# Antibody Fv variants against a Spiroplasma histidine triad protein

The Fv covers a chemically mixed surface of the Spiroplasma histidine triad protein. A helix near the target's N terminus and the neighbouring loops form a hydrophobic patch rich in isoleucine and phenylalanine, while other loop segments present glutamates among aromatic and polar side chains.

Target sequence: MENCIFCKIINKEIPSKVIYENEFTIAFLDVFPNSDGHCLVIPKKHFENFELTDDQYAFEVLKTKKEVIKILRNKLPVEPTGFNYISNQGEQAFQTVFHYHEHIIPKYVKEEGYTFVIKKDEAKMTDLEKLHQLFK

Starting Fv: VH: QVQLVQSGAEVKKPGASVKVSCKASGYTFINYNLNWMRQAPGQGLEWMGWINPMYDYATYADKFQGRVTFTLDTSISTAYMELSRLRSDDTAVYYCARAIPRYDYLGYWGQGTLVTVSS VL: DVVMTQSPLSLPVTLGQPASISCRSSQSLQDYYGNTRLHWYLQKPGQSPQLLIYLVSNRFSGVPDRFSGSGSGTDFTLKISRVEAEDVGVYYCMQTLKRPYTFGQGTKLEIK

Predicted starting complex, target first:
């Protein structure tokens, strides 16, 4: 994809800090990390989001995430106490690069690094039992 | 509120260089490409290229390759366009604009910077 | 380079009447996913360009519904159902499929 920054990383037009690569996937350090070891895992073919990703590539991304966890635990000077795995789909869900990618974000202490704020209006939410009936 | 504010008008002699700034506000600067265009007096729009602030990666129209450089200062959410070896036909209003990801249509434009190149 | 050709280049219109602007590309603007990378801008006198229509037919936020876009392949049209005084300016089509991104020559709309 000519205007996709991650396609340019795959094609080596943009240098990246690669930590794992195979035939189907590449993993590299995020250039604006939330914590030490924050990285991205992407398919080597252009798919705009998770939903549009061919199953073969999606499964390979999942396998690569597990390999990357092992690498991070082995190589980082302080072992992470946990991880957040995030993939954003759509502008309203904060997607800014439209090439499917999985964030792996190490956590060391709860108060630092990746955090989130939940804003909900309970009055606008559907009753859970009523909502469940839609799936029966 | 997305806003792009450009530096003021410039008068230059042929052979000089000019550096135009574009200060962004109201959004996360690194998440969007900034495009540069120019418009000669009484003429249409001409695309010069874009820069990706996240990776500090720029692409230029072939016509400007070797004379234009896009740079960034992300600490102040500012992009710069420098055009060297100016000629009289570089006289134009220069615009920055923020591209929408994926499709690169230009939703938000700076006010423009007139650069006049005269002998 | 993808050449974008607009017609007419000058368009005098009576207030309240419809207007139509054509844009033709030298090649298809459809990308791999079926999206057509054609956009329309208005530059009012003394102002920066502003986005009107993106991806052929989608109105940008705040654009009145009297503006509409259509077309496919290489032929595209911007229509104004009832021209108002504030619609005066130069209209540009733009392609963002291939580098360099290119604009049409512009169509100057005036009230006669």
């Amino acid at each position: 994809m000519e205007n996709c920054i991650f396609c340019k990383i795959i094609n080596k037009e943009i240098p990246s800090k690669v930590i794992y690569e195979n035939e189907f996937t590449i993993a590299f350090l995020d250039v604006f990390p939330n914590s030490d070891g924050h990285c991205l895992v992407i398919p080597k073919k252009h798919f705009e989001n998770f939903e549009l990703t061919d199953d073969q590539y999606a499964f390979e991304v999942l396998k690569t995430k597990k390999e990357v966890i092992k690498i991070l635990r082995n190589k980082l000077p302080v072992e992470p106490t946990g991880f957040n795995y995030i993939s954003n789909q759509g502008e309203q869900a904060f997607q800014t690069v439209f090439h499917y990618h999985e964030h792996i974000i190490p956590k060391y202490v709860k108060e630092e690094g990746y955090t989130f704020v939940i804003k909900k209006d309970e009055a606008k939410m559907t009753d859970l039992e009523k909502l469940h009936q839609l799936f029966k | 509120q997305v806003q792009l504010v450009q530096s003021g008008a410039e008068v230059k002699k042929p052979g000089a260089s000019v550096k135009v700034s574009c200060k962004a506000s109201g959004y996360t600067f690194i998440n969007y490409n900034l495009n540069w265009m120019r418009q000669a007096p009484g003429q249409g729009l001409e695309w010069m290229g874009w820069i990706n602030p996240m990776y500090d990666y720029a692409t230029y129209a072939d016509k400007f390759q070797g004379r234009v450089t896009f740079t960034l200062d992300t600490s102040i959410s500012t992009a710069y366009m420098e055009l060297s070896r100016l000629r009289s036909d570089d006289t134009a209003v220069y615009y920055c604009a923020r591209a929408i990801p994926r499709y690169d249509y230009l939703g938000y434009w700076g006010q423009g910077t007139l650069v006049t190149v005269s002998s | 380079d993808v050449v974008m050709t607009q017609s007419p280049l000058s368009l005098p219109v009576t207030l309240g009447q419809p207007a139509s602007i054509s844009c033709r590309s030298s090649q298809s603007l459809q990308d791999y996913y079926g999206n057509t990378r054609l956009h329309w801008y208005l530059q009012k006198p003394g102002q920066s360009p502003q986005l009107l229509i993106y991806l052929v037919s989608n109105r940008f936020s705040g654009v009145p519904d009297r503006f509409s876009g259509s077309g496919s392949g290489t032929d595209f049209t911007l229509k104004i159902s009832r021209v108002e005084a504030e619609d005066v300016g130069v209209y540009y089509c733009m392609q963002t499929l291939k580098r360099p991104y290119t604009f049409g020559q512009g169509t100057k709309l005036e009230i006669k």

All structures and changes in binding described here come from computation, not measurement. Binder residues carry a VH or VL prefix, and residues without one belong to the target. Numbering runs sequentially along each chain and follows no antibody scheme. Each trial is made from the running best and compared with it.

## CDR-L3 and the target's N terminus

Trial 1 makes the replacement VL R99E, and predicted affinity increases greatly. The arginine lies against E2, and the glutamate that takes its place puts a negative charge near that same acidic residue. Simple electrostatics would favor the arginine, so these contacts do not explain the result. The variant becomes the running best.

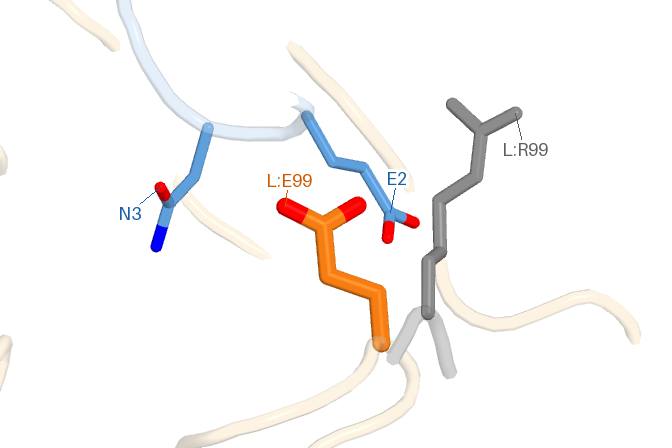
VL R99E near target E2 and N3, with the old side chain in gray, the new one in orange and target residues in blue. Each close-up shows one of several predicted models, with close polar atoms joined by dashes; the description keeps to bonds found in a majority of the models.

## CDR-H2 and the hydrophobic patch

Trial 2, VH Y55A, is predicted to be strongly deleterious. The tyrosine nestles among I5, F6 and I9 of the helix and the loop residues I14 and V31. With alanine, no reliable model of the complex emerges. A methyl group probably cannot cover the nonpolar surface that the ring buries, and the tyrosine stays.

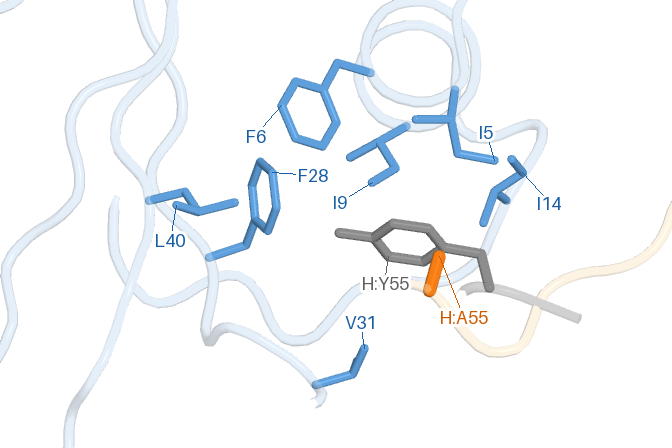
VH Y55A with target I5, F6, I9, I14, F28, V31 and L40.

Trial 3 introduces VH Y57F, which is predicted to be neutral. Phenylalanine rests on I5, K8 and I14 just as tyrosine does, and elsewhere VL Y33 picks up a contact with L52. The ring therefore seems to do the work at this position, with little help from the hydroxyl. The running best is unchanged.

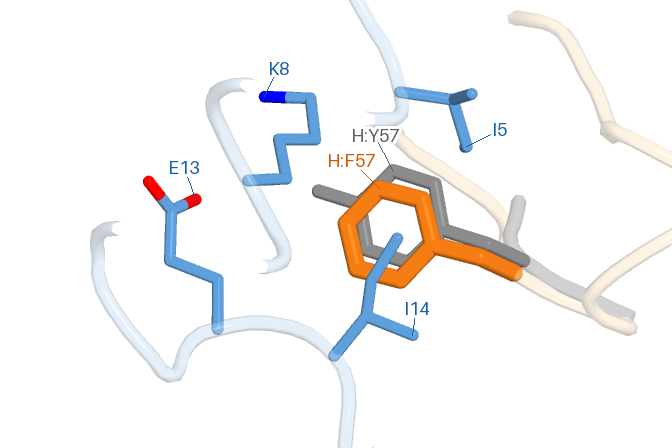
VH Y57F with target I5, K8, E13 and I14.

## CDR-H3 at E48 and F98

With VH R102M, the Fv of trial 4 is predicted to bind more weakly. Arginine lies against the loop residues E48 and F98 and forms a salt bridge with E48. Methionine still touches both but cannot form the bridge, while VL E99 comes into contact with E2. A long nonpolar side chain apparently supplies only part of what arginine offers, and the replacement is dropped.

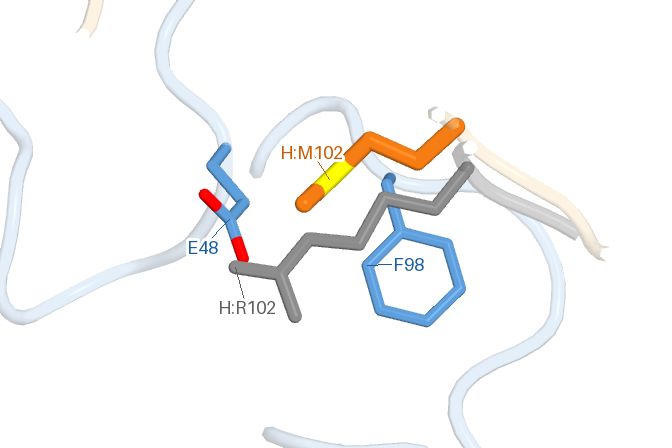
VH R102M with target E48 and F98.

In trial 5, VH R102E comes out far behind in the prediction. Glutamate keeps the F98 contact and gains a backbone hydrogen bond to N3, but the salt bridge gives way to a like charge beside E48. VL Y33 also loses its contact with E48, and VL E99 again meets E2. The order of positive over neutral over negative suggests that charge pairing with E48 matters, and the arginine is retained.

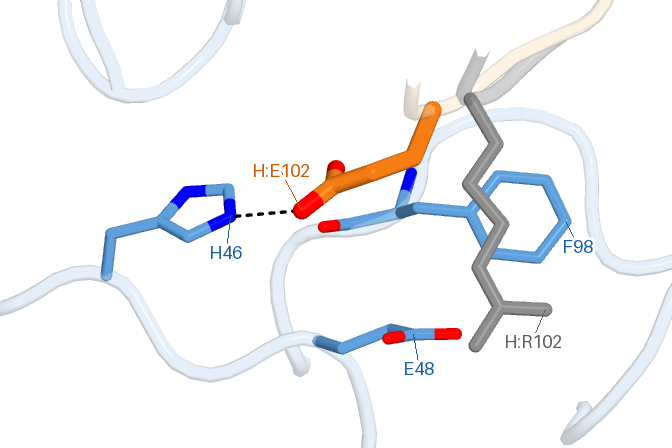
VH R102E with target H46, E48 and F98.

## CDR-H2 beside I5

The replacement in trial 6, VH N52S, is predicted to destabilize the complex severely. Asparagine sits against the helix residue I5, whereas the serine variant cannot be placed on the target with confidence. The shorter side chain may give up that contact or fail to support the loop bearing VH Y55 and VH Y57, though there is no dependable structure to check this against.

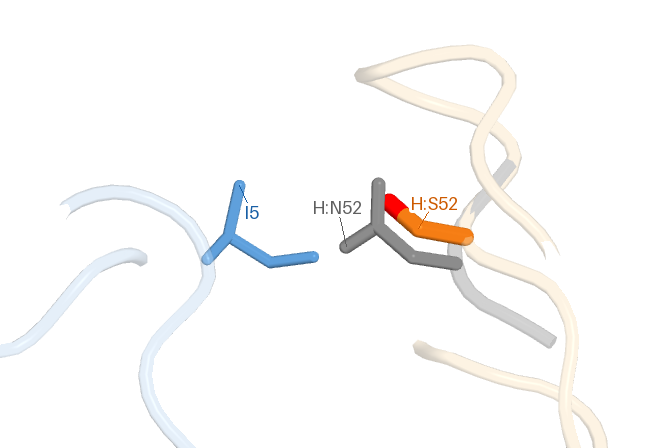
VH N52S with target I5.

Trial 7 tests VH N52F, and predicted affinity decreases. Phenylalanine preserves the I5 contact and also reaches V97, so the extra nonpolar contact brings no net gain. Since both a smaller and a larger residue fall behind, the position may depend on the particular shape and hydrogen bonding of asparagine, which remains in the running best.

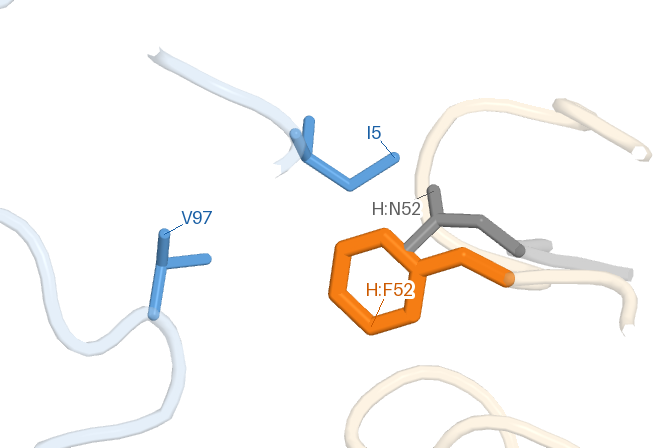
VH N52F with target I5 and V97.

## CDR-H1 and the other loops around the patch

Trial 8 combines VH I30H, VH N31H and VL Y32E, and the set is predicted to be beneficial. In CDR-H1, VH H30 takes over the isoleucine's contact with F32, and VH H31 takes over the asparagine's contact with T96. In CDR-L1, VL E32 reaches M1, where the tyrosine had no consistent partner. A histidine ring may suit the aromatic F32, but this trial cannot assign credit to any single replacement. All three pass into the running best.

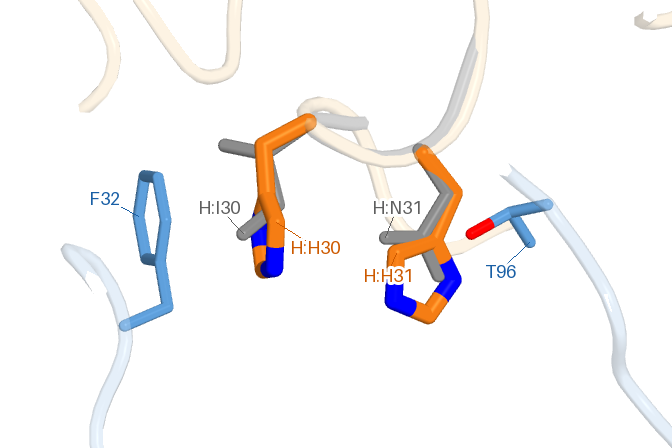
VH I30H and VH N31H with target F32 and T96.

Trial 9 brings together VH Y55I, VH D104E and VL E99R, and the variant is predicted to bind far more weakly. Beforehand, VH Y55 covers the hydrophobic patch, VH D104 in CDR-H3 hydrogen bonds to N3, and VL E99 lies near E2. Afterwards, the binding arrangement is too uncertain to assign contacts. Trials 1 and 2 make the returning arginine and the missing tyrosine plausible causes, although the longer acid at VH position 104 could also contribute. None of the replacements is kept.

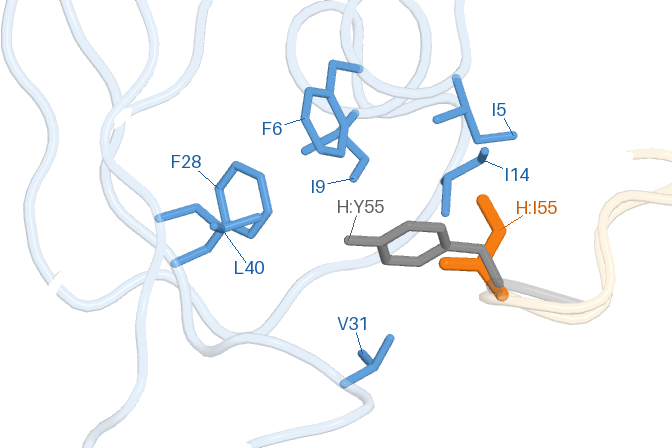
VH Y55I, laid onto the earlier design's pose, with target I5, F6, I9, I14, F28, V31 and L40.

Trial 10 makes the reversion VH H31N, which leaves predicted affinity about the same. Either side chain rests on T96. This suggests that the gain in trial 8 does not depend on this histidine and owes more to one or both of the accompanying replacements. The running best keeps VH H31.

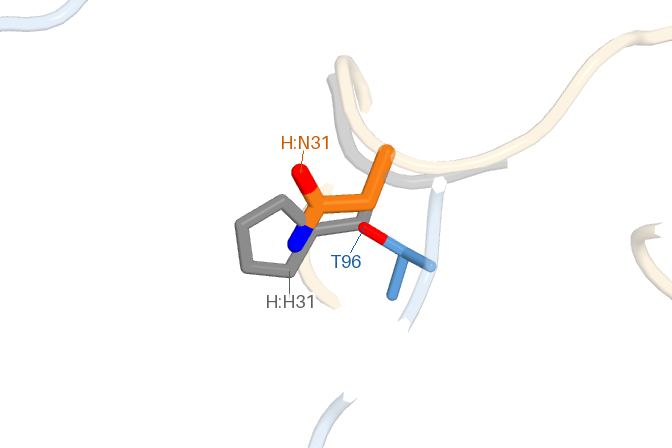
VH H31N with target T96.

Together, the VH H30A, VH M54G and VL E99D of trial 11 are predicted to be strongly deleterious. VH A30 still contacts F32, and VL D99, like the glutamate, holds a negative charge near E2. The clearest change is in CDR-H2, where VH M54 presses against F32 and glycine only grazes V31 and F32. Lost hydrophobic cover and a more flexible loop are a reasonable explanation, but the replacements are not tested separately. The set is discarded.

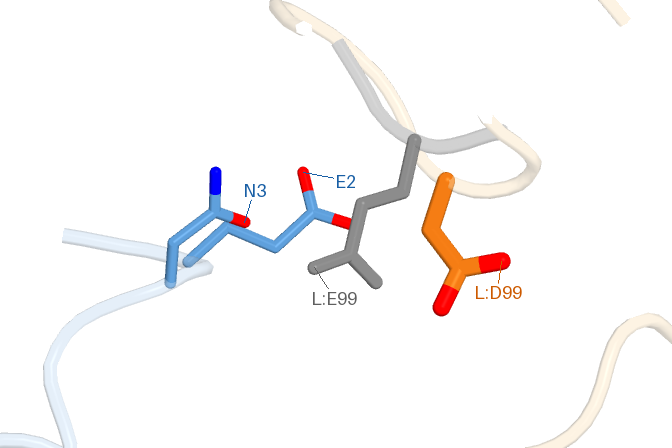
VL E99D with target E2 and N3.

## Binder residues near N3, I5 and E91

Trial 12 applies VH N52Q, VL R37G and VL Y101M, and predicted affinity decreases sharply. VH Q52 maintains the I5 contact. In CDR-L1, glycine gives up the faint contact of VL R37 with N3, while in CDR-L3 methionine brushes N3 much as VL Y101 does. VL T96 gains a backbone hydrogen bond to N3, but VH D104 loses its own bond to that residue and VL E32 leaves M1. The cost may come from the rearrangement around N3, the longer amide beside I5, or both. The running best stands.

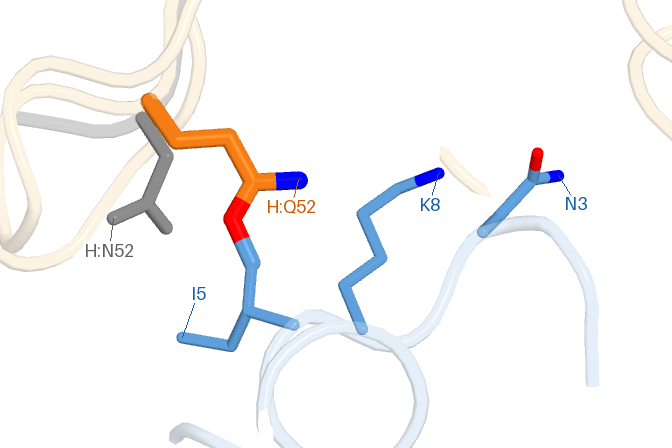
VH N52Q with target N3, I5 and K8.

In trial 13, the CDR-H3 replacement VH I100N is predicted to stabilize the complex. Both side chains make only glancing contact with the loop residue E91, and the contact between VL E32 and M1 disappears. A polar amide may be a better neighbour for a carboxylate than isoleucine is, but the contacts show no clear cause. VH N100 is carried forward in the new running best.

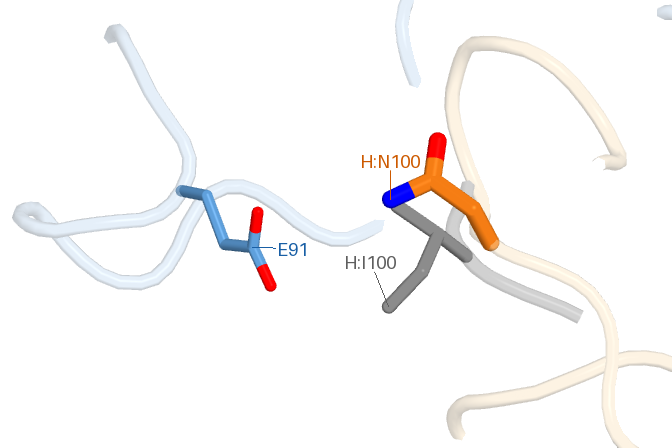
VH I100N with target E91.

Trial 14, VH N52D, comes out behind in the prediction. Aspartate lies against I5 as asparagine does. Elsewhere, VH N100 gains a hydrogen bond to E91 and VH W50 loses its contact with N3. Because aspartate nearly matches asparagine in shape, the result points to a need for the neutral amide as well as the appropriate length, in keeping with the other variants at this position. The asparagine stays.

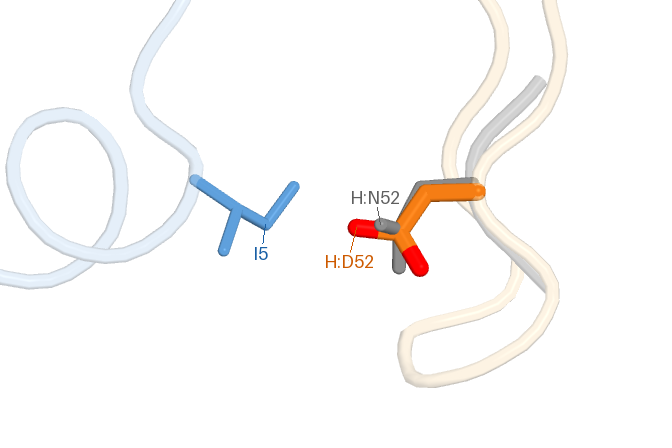
VH N52D with target I5.

## Contacts with F32, N3 and H46

Trial 15 joins VH H30A, VH D104N and VL E32Y, a combination predicted to be deleterious. Alanine preserves the histidine's contact with F32, but the hydrogen bond from VH D104 to N3 fades to a marginal contact with asparagine. VL E32 skims H46, whereas the restored tyrosine finds no lasting partner, and VH M54 adds a contact with V31. The lost hydrogen bond and the undoing of changes from trial 8 are both possible causes. The variant is not adopted.

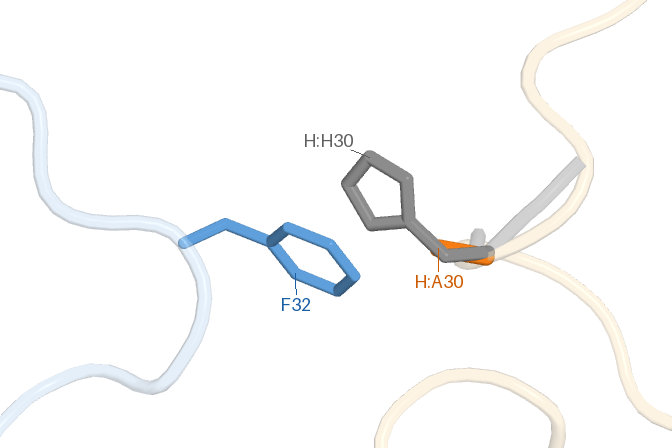
VH H30A with target F32.

The replacement in trial 16, VL E32Q, is predicted to be neutral. Glutamate lightly touches H46, and glutamine lightly touches both M1 and H46. A negative charge thus appears unnecessary at this peripheral position, and the running best keeps VL E32.

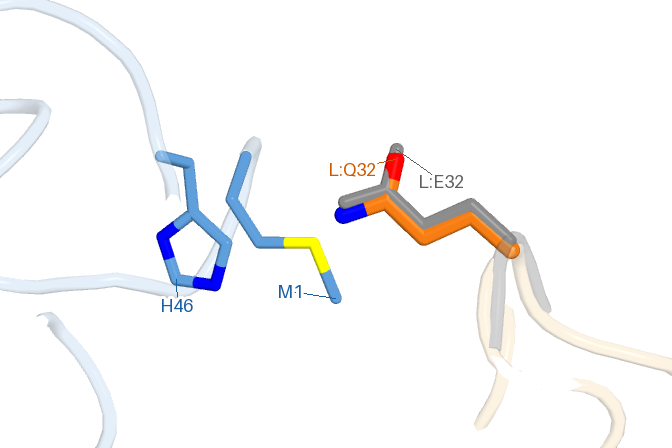
VL E32Q with target M1 and H46.

## The interface as a whole

The best design overall is that of trial 13, which is predicted to bind far more tightly than the start and has a confidently modelled interface. It carries VH I30H, VH N31H, VH I100N, VL Y32E and VL R99E.

Final Fv: VH: QVQLVQSGAEVKKPGASVKVSCKASGYTFHHYNLNWMRQAPGQGLEWMGWINPMYDYATYADKFQGRVTFTLDTSISTAYMELSRLRSDDTAVYYCARANPRYDYLGYWGQGTLVTVSS VL: DVVMTQSPLSLPVTLGQPASISCRSSQSLQDEYGNTRLHWYLQKPGQSPQLLIYLVSNRFSGVPDRFSGSGSGTDFTLKISRVEAEDVGVYYCMQTLKEPYTFGQGTKLEIK

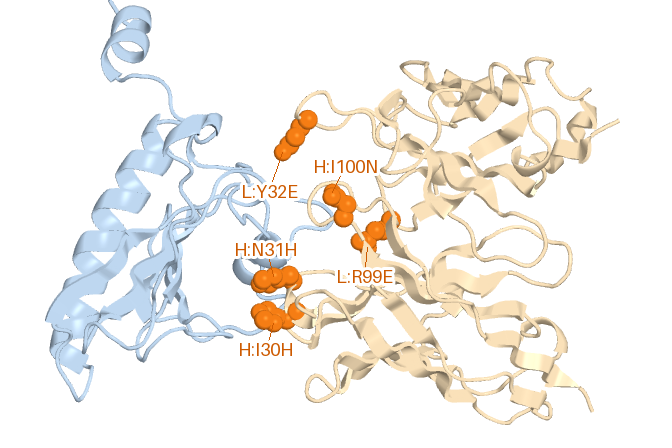
The whole final complex, with the target in pale blue, the binder in pale orange and the side chains that differ from the start as orange spheres.

The predictions favor a binder that covers the hydrophobic patch with aromatic rings from CDR-H2: VH Y55 against I5, F6, I9, I14 and V31, and tyrosine or phenylalanine at VH position 57. Beside I5, VH N52 is preferred to every alternative tried. In CDR-H3, they favor VH R102, a long, positive side chain that pairs with E48 while lying on F98.

Support for VH H30 and VH M54 on F32, and for the hydrogen bond from VH D104 to N3, is less direct because it comes only from combined replacements. Glutamate is strongly preferred to arginine at VL position 99, and asparagine is preferred to isoleucine at VH position 100, though the contacts account for neither. VH position 31 accepts histidine or asparagine, and VL position 32 accepts glutamate or glutamine.

The changes to avoid, as predicted, are removing the ring of VH Y55, altering the size or charge of VH N52, neutralizing or reversing the charge of VH R102, and choosing arginine at VL position 99 merely because E2 is nearby.